# Substitutions in a minibinder against a Streptomyces gas vesicle protein

The target was a GvpL/GvpF family gas vesicle protein from Streptomyces.

Target sequence: MTEVITYAYAVARDTDGVLEAELSGLPGVADAPVHLVHTRHCDDEVAAASPVPAQDFQEAALRTHLEDLDWLESVARAHHRVIEALAARTTVLPLRLATVVAA

Starting binder sequence: MKKELREAIFDVLWQNMGFYKFDLESQKENFKELIKLRNQIKDSDDPEAKKVVRILSFLIGTQFYFLESYPEKYEALKKFLKNN

Predicted complex (target, then binder):
């Protein structure tokens, strides 16, 4: 069984409730779906995130993956794609590449 | 691609990982390093260097949105990380 952790793309405001539709069908990192998570300090603040395999995104694995340019390009492209989708609708606070949170 | 270039790329990419220096000055320095490295290789015909240019361009584009309205975004990021 592959343990999953959370890949966090950005924090953004969803005052109009439209961000879920903007992210619908958008493939994230590792082709994972992109979801919204509400923050605890404001009802209209959300984090965009995807479930990703822990074995690929923990620090040691990331260090090995940095030598794989095709993998890096796929992650960077997907991260940027999510940021662009959010930025088209709202103010976005991007997180660094490979920002992960334990489940 | 040459060894010293690969090492410079590795160092910049590692500094761009979410391993927890979320202060404005290190973000600004990382952004400058991304642009500088891309400029060093942007005209290369090497297929490997062209992949690196694309990767750096994605990172530069992402960091641009962070730096655009930093003060509010920085405080929001700190609160998000504290709560998660």
């Amino acid at each position: 069984m592959t343990e999953v952790i959370t890949y966090a793309y950005a924090v953004a405001r969803d005052t109009d409730g439209v961000l879920e539709a903007e992210l619908s069908g958008l493939p994230g990192v590792a082709d994972a779906p992109v979801h919204l998570v509400h923050t605890r300090h404001c009802d209209d603040e959300v984090a965009a995130a995807s479930p990703v395999p822990a074995q690929d995104f923990q620090e040691a694995a990331l260090r090995t993956h940095l030598e794989d340019l095709d993998w890096l390009e796929s992650v960077a492209r997907a991260h940027h794609r999510v940021i662009e989708a959010l930025a088209a609708r709202t103010t976005v606070l991007p997180l660094r590449l490979a920002t992960v949170v334990a489940a | 691609m040459k060894k010293e270039l690969r090492e410079a790329i590795f160092d910049v990419l590692w500094q761009n990982m979410g391993f927890y220096k979320f202060d404005l000055e290190s973000q600004k320095e990382n952004f400058k390093e991304l642009i500088k490295l891309r400029n060093q290789i942007k005209d290369s015909d090497d297929p490997e260097a062209k992949k690196v240019v694309r990767i750096l361009s994605f990172l530069i584009g992402t960091q641009f949105y962070f730096l655009e309205s930093y003060p509010e975004k920085y405080e929001a990021l700190k609160k998000f990380l504290k709560n998660n």

Every structure described here, and every gain, loss or lack of change, is a computational estimate rather than a measurement.

## 1. M17F

In the prediction, M17F looked like neither a better nor a worse binder than its parent, meaning the best design so far, and it was not kept. The binder's M17 sat in a loop against target L66, L97 and A98. Phenylalanine retained those partners and also reached target L62 and L72. This hydrophobic patch apparently had room for a ring, but touching more residues brought no clear benefit.

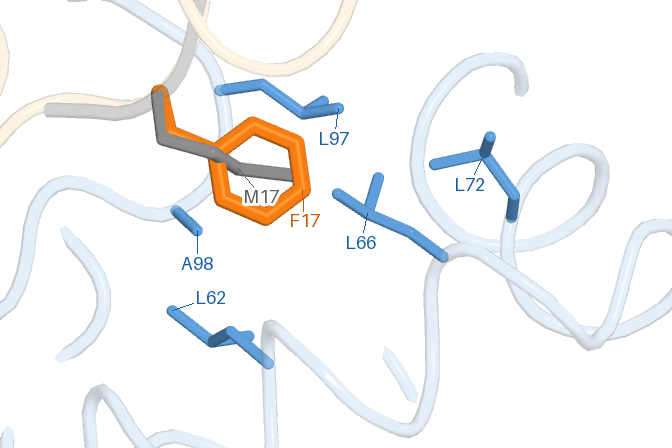
M17F near target L62, L66, L72, L97 and A98, with the old side chain gray, the new one orange and target residues blue. Here and below, any dashes link polar atoms that lie close in one sampled model; only those that persist from model to model count as bonds in the text.

## 2. K79R

The computed verdict on K79R was an equivalent binder, so the parent stayed. In the binder's helix 4, lysine had only grazed target H41, whereas arginine formed a salt bridge with target E45. Charged groups give up some hydration to pair, which may explain why the new bridge was worth so little.

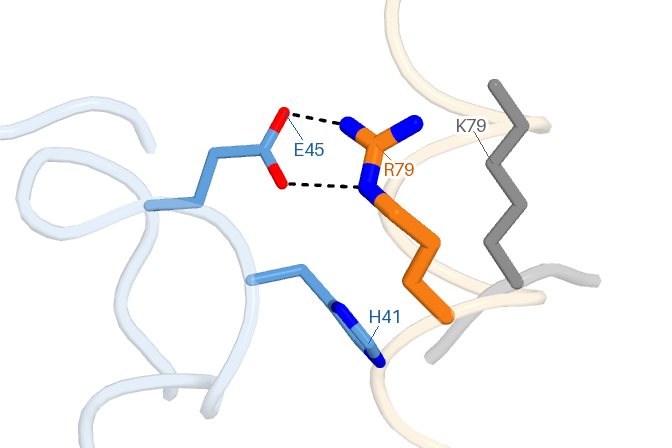
K79R beside target H41 and E45.

## 3. N83A

Per the model, N83A probably left recognition of the target intact, and it was not adopted. The asparagine, at the end of binder helix 4, had brushed target R40 and H41, while alanine made no lasting contact. There seemed to be little to lose.

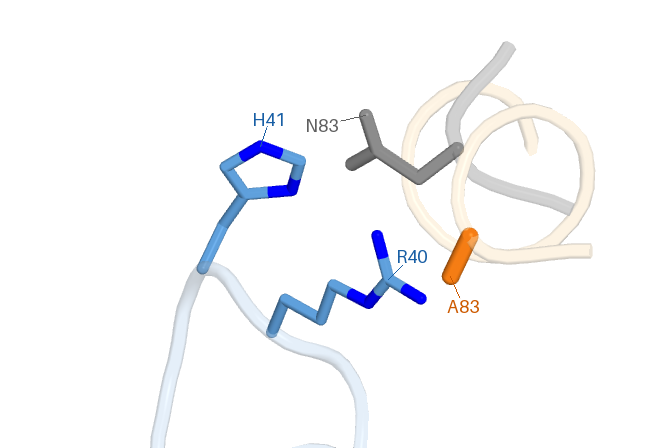
N83A near target R40 and H41.

## 4. T62I

The modelled T62I variant looked like a better binder and became the parent. Threonine in binder helix 3 had rested on target P94. Isoleucine held that contact and extended to target H79 and H80. Both side chains branch at the beta carbon, but isoleucine is longer and has no hydroxyl, so it probably filled the space between the proline and histidine rings better.

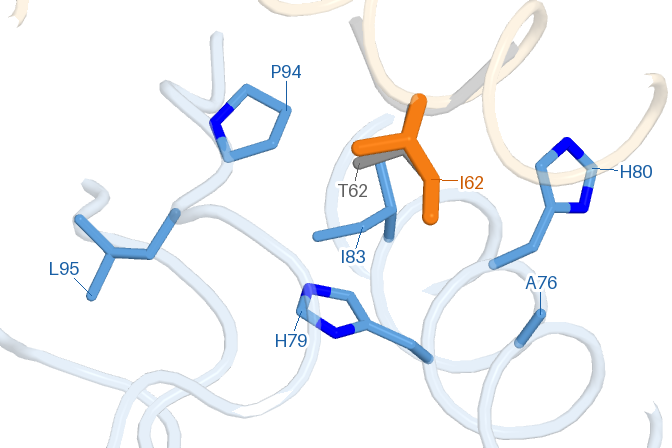
T62I among target A76, H79, H80, I83, P94 and L95.

## 5. G61K

For G61K, the predicted verdict was an equivalent binder, and glycine remained. This position in binder helix 3 had scarcely reached target H80, and lysine lay against it. Lysine generally suits a helix better than glycine does, yet neither that nor the added contact yielded a clear gain.

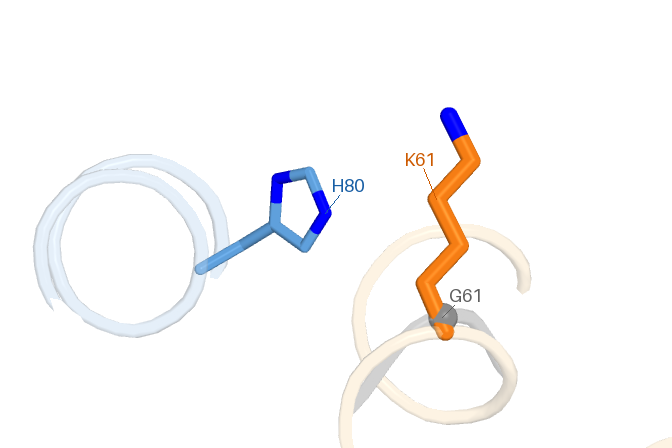
G61K beside target H80.

## 6. M17F, K51Y, I55D and I62W

Per the model, combining M17F, K51Y, I55D and I62W probably impaired recognition severely, and the variant was discarded. It could not be placed reliably on the target, leaving only the parent's contacts as clues.

Binder K51 had touched target L69 and paired with D70, a salt bridge tyrosine cannot make. Binder I55 had nestled against target L69, L72 and E73, where aspartate would put a negative charge beside leucines and another acid. Tryptophan may have been too large for the space binder I62 occupied. M17F had been tolerated alone, which cast suspicion on the other substitutions without singling one out.

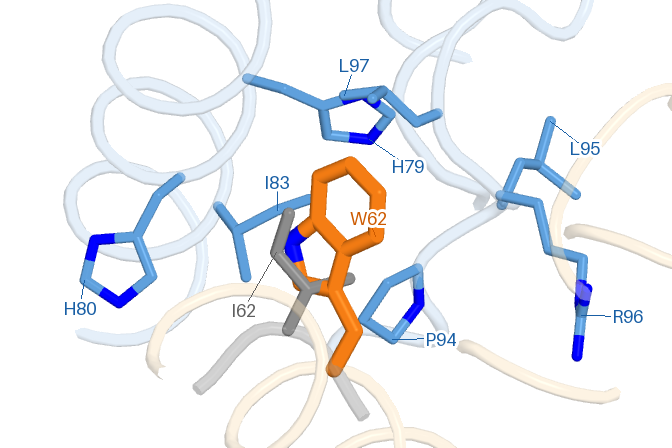
I62W, with the variant laid onto the parent's pose, near target H79, H80, I83 and P94 to L97.

## 7. K79R

Tried again with I62 present, K79R looked neither better nor worse in predicted binding, and was not retained. Lysine in binder helix 4 had skimmed target H41, C42 and E45. Arginine leaned on H41 and again bridged to E45. Elsewhere, binder W14 lost contact with target L62, and binder Q27 lost its hydrogen bond to target R96, possibly offsetting any local gain.

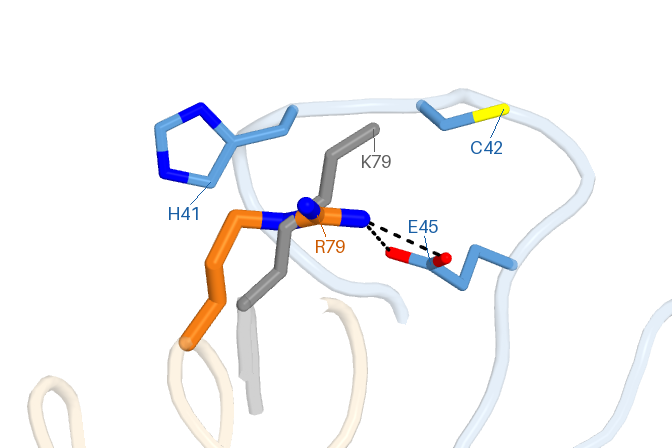
K79R near target H41, C42 and E45.

## 8. K82E

The verdict on K82E was equivalent predicted binding, leaving the parent unchanged. Neither lysine nor glutamate at this site in binder helix 4 contacted the target consistently, which probably explains why even a charge reversal mattered so little.

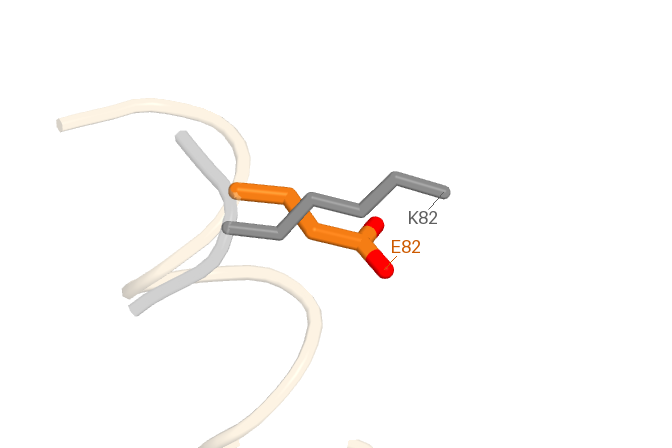
K82E, with no target residue close enough to be drawn.

## 9. F22Q, A76M, K79R and N83D

Per the model, F22Q, A76M, K79R and N83D together probably enhanced recognition, and all were carried into the new parent.

In a binder loop, F22 had rested on target L95. Glutamine instead lay along target R96 and hydrogen-bonded to its backbone and to target T99. In binder helix 4, A76 had hardly reached target V11 and E45, whereas the longer methionine settled onto the nonpolar target residues V11, A12 and L93. Binder R79 firmed up light contacts into packing against target H41 and a salt bridge with E45, though it also approached the positive target R13. N83D exchanged contact with target R40 for packing and a hydrogen bond with H41.

Better hydrophobic filling and new hydrogen bonds were both plausible causes. K79R alone had been neutral and the others were not isolated, so the credit belonged to the set.

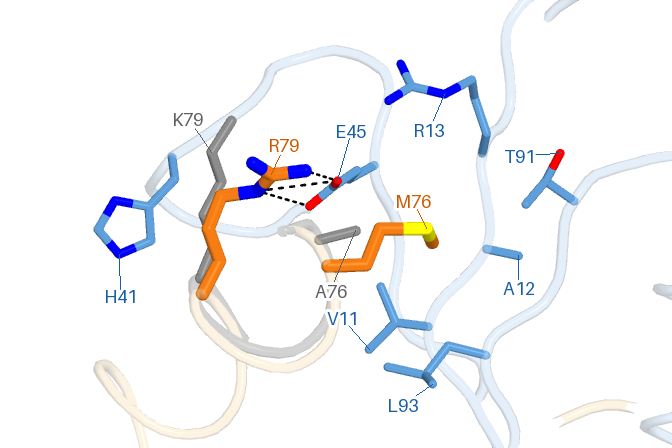
A76M and K79R near target V11, A12, R13, H41, E45 and L93.

## 10. E72L

E72L looked like neither a stronger nor a weaker binder in the prediction, and it was set aside. Glutamate in binder helix 4 had lain against target R13 in a salt bridge, while leucine found no steady partner. That charge pair appeared dispensable.

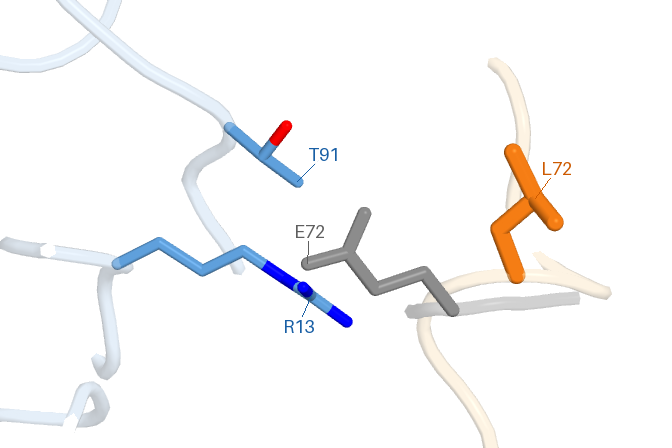
E72L near target R13 and T91.

## 11. I55Y, F58W, F66Y and N84W

For I55Y, F58W, F66Y and N84W together, the computed verdict was a greatly impaired binder, and the parent stood. No trustworthy arrangement of the complex emerged.

In the parent's helix 3, I55 had met target L69, L72 and E73, F58 had covered target A76, R77 and H80, and F66 had sat on target L93 and P94. The binder's terminal N84 had touched target V101. Every substitution added bulk, so crowding of a closely fitted surface was a reasonable inference, though no single change could be blamed.

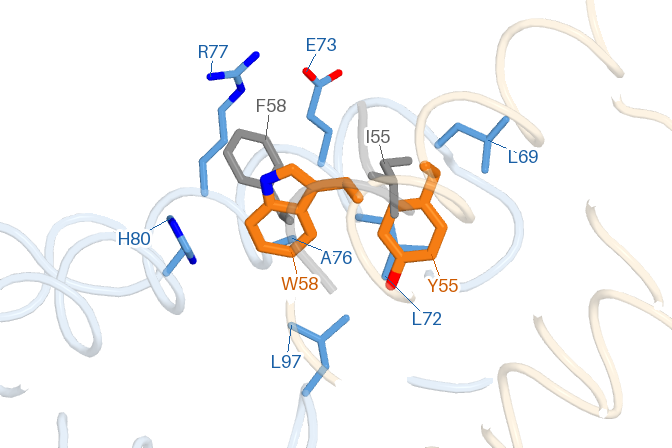
F58W and I55Y near target L69, L72, E73, A76, R77 and H80.

## 12. F10L

Per the model, F10L probably impaired recognition, so phenylalanine stayed. Both residues contacted target L66 from binder helix 1, and the differences appeared elsewhere. Binder M17 gained target A98, but binder W14 lost target E59, and the hydrogen bonds from binder Q22 to target T99 and binder S26 to target R96 disappeared. The larger, flat ring may have helped seat this part of the binder.

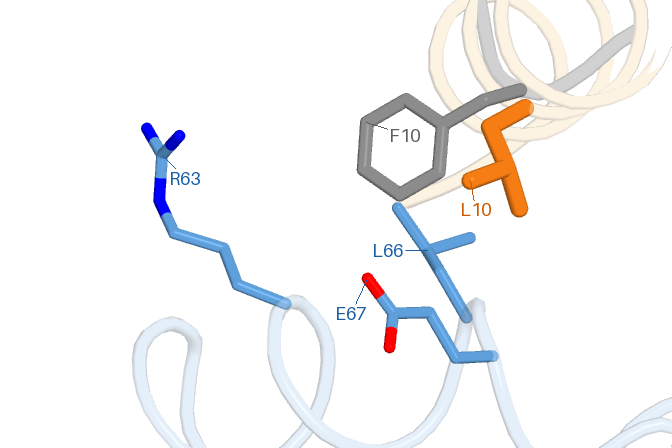
F10L beside target R63, L66 and E67.

## 13. Y65K

The modelled Y65K variant looked like a worse binder than the parent and was dropped. Lysine in binder helix 3 touched the same target residues as tyrosine, I83, A87 and P94, while binder I55 lost target L69. A thin, charged chain probably covered this nonpolar patch less well than a broad ring, even with the same neighbours.

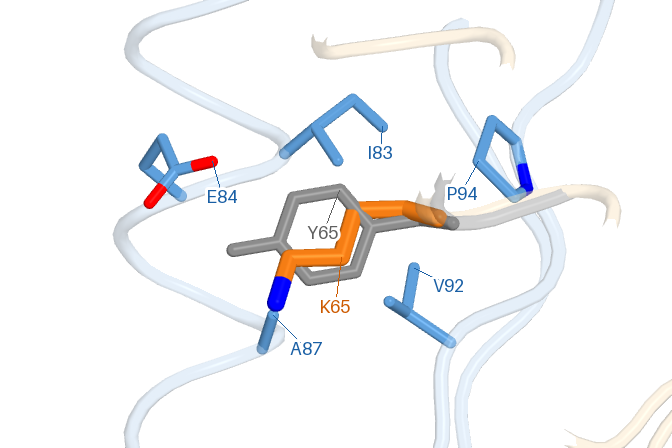
Y65K among target I83, E84, A87, V92 and P94.

## 14. M17Y

The predicted verdict on M17Y was an impaired binder, and methionine was retained. In the binder's loop, tyrosine kept target L62 but traded L66 and L97 for A98. Backbone hydrogen bonds from binder Q15 to target R96 and binder N16 to target L97 vanished, as did binder W14's contact with target L62. A new hydrogen bond from binder D83 to the target R40 backbone did not compensate.

Phenylalanine had been tolerated here in an earlier parent, so the likely difficulty was tyrosine's hydroxyl, which adds length and polarity in a hydrophobic site.

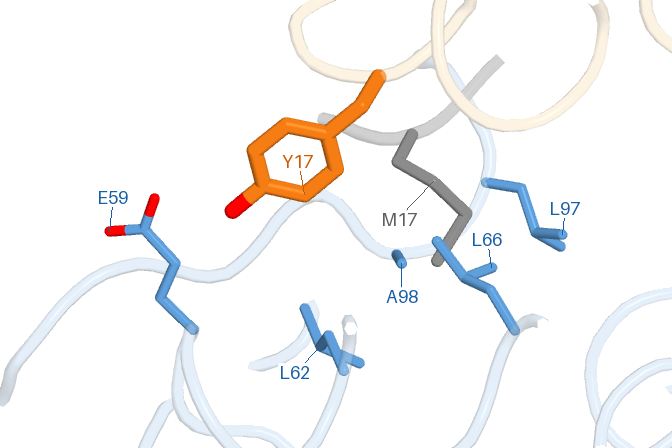
M17Y near target E59, L62, L66, L97 and A98.

## 15. W14Y, N16T, Y20W and E48K

Per the model, W14Y, N16T, Y20W and E48K together probably impaired recognition, and none was kept. In binder helix 1, W14 had spanned target E59, L62, R63 and L66, but tyrosine reached only L66. Binder T16 merely grazed target R96, without the backbone hydrogen bond N16 had made to target L97. Binder G18 also lost its backbone bond to L97, and binder F19 left target E59 and L62.

Y20W in the loop and E48K in helix 3 preserved contact with target R96 and L69, respectively. The losses therefore pointed toward the helix 1 substitutions, although neither was tested alone.

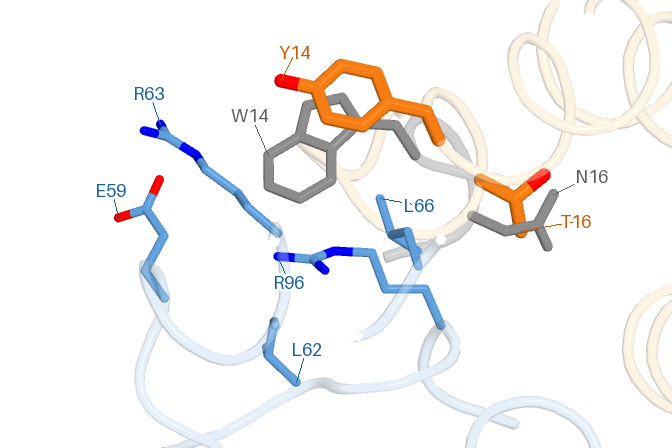
W14Y and N16T near target E59, L62, R63, L66 and R96.

## 16. Q22A

Q22A looked about equal to the parent in predicted binding, and glutamine stayed. Alanine in the binder's loop gave up the packing on target R96 and the hydrogen bonds to R96 and T99. Binder N16 also lost its backbone bond to target L97. However, the binder's G18 backbone gained a hydrogen bond to target T99, and binder F19 moved from target E59 and L62 to T99 and V101. This rearrangement may have made up the difference.

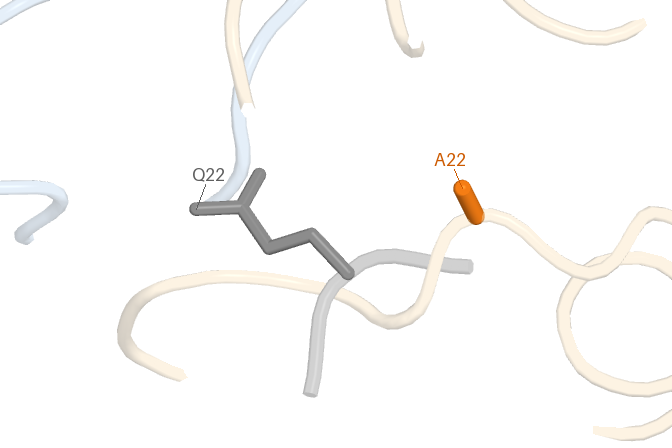
Q22A, with the parent laid onto the new pose and no target residue close enough to be drawn.

## 17. Q15R

The computed verdict on Q15R was an improved binder, and the substitution was kept. Near the end of binder helix 1, arginine made the same backbone hydrogen bond to target R96 as glutamine had, while binder S26 lost its hydrogen bond to that residue. The contacts did not explain the gain.

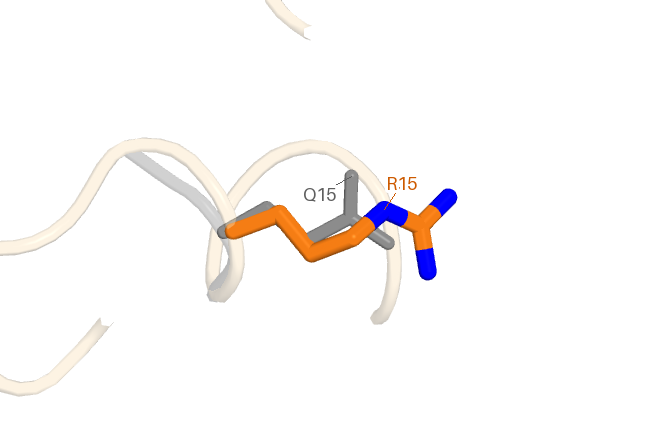
Q15R, with no target residue close enough to be drawn.

## The final design and what the target favors

The best design was variant 17, which carried Q15R, F22Q, T62I, A76M, K79R and N83D. It was predicted to be a far better binder than the start, with a confidently modelled interface.

Final binder sequence: MKKELREAIFDVLWRNMGFYKQDLESQKENFKELIKLRNQIKDSDDPEAKKVVRILSFLIGIQFYFLESYPEKYEMLKRFLKDN

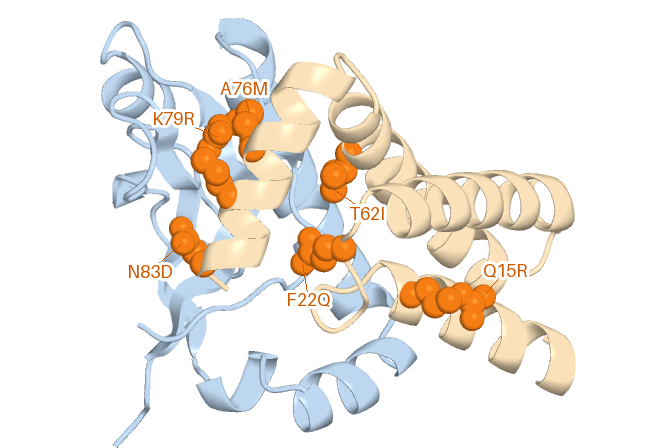
The whole final complex, with the target pale blue, the binder pale orange and side chains that differ from the start as orange spheres.

The predictions favored a closely fitted hydrophobic face on binder helix 3. The clearest evidence was for isoleucine at 62, against target H79, H80 and P94, and for tyrosine over lysine at 65, against target I83, A87 and P94. Binder I55, F58 and F66 extended this face, and combinations that included several bulky or polar replacements along it fared very badly.

In binder helix 1 and the following loop, they favored phenylalanine at 10 and a nonpolar methionine or phenylalanine at 17, both against target L66. Leucine at 10 and tyrosine at 17 were best avoided. Binder W14 probably mattered too, as did backbone hydrogen bonding to target R96 and L97. Arginine was preferred at binder position 15 for reasons that remained unclear.

Binder Q22, M76, R79 and D83 were favored as a group, with M76 covering target V11, A12 and L93, although Q22 could give way to alanine. Adding or removing a lone salt bridge on binder helix 4 changed little. Overall, the predictions favored nonpolar side chains sized to the target's hydrophobic patches, along with a loop whose backbone could pair with the target's.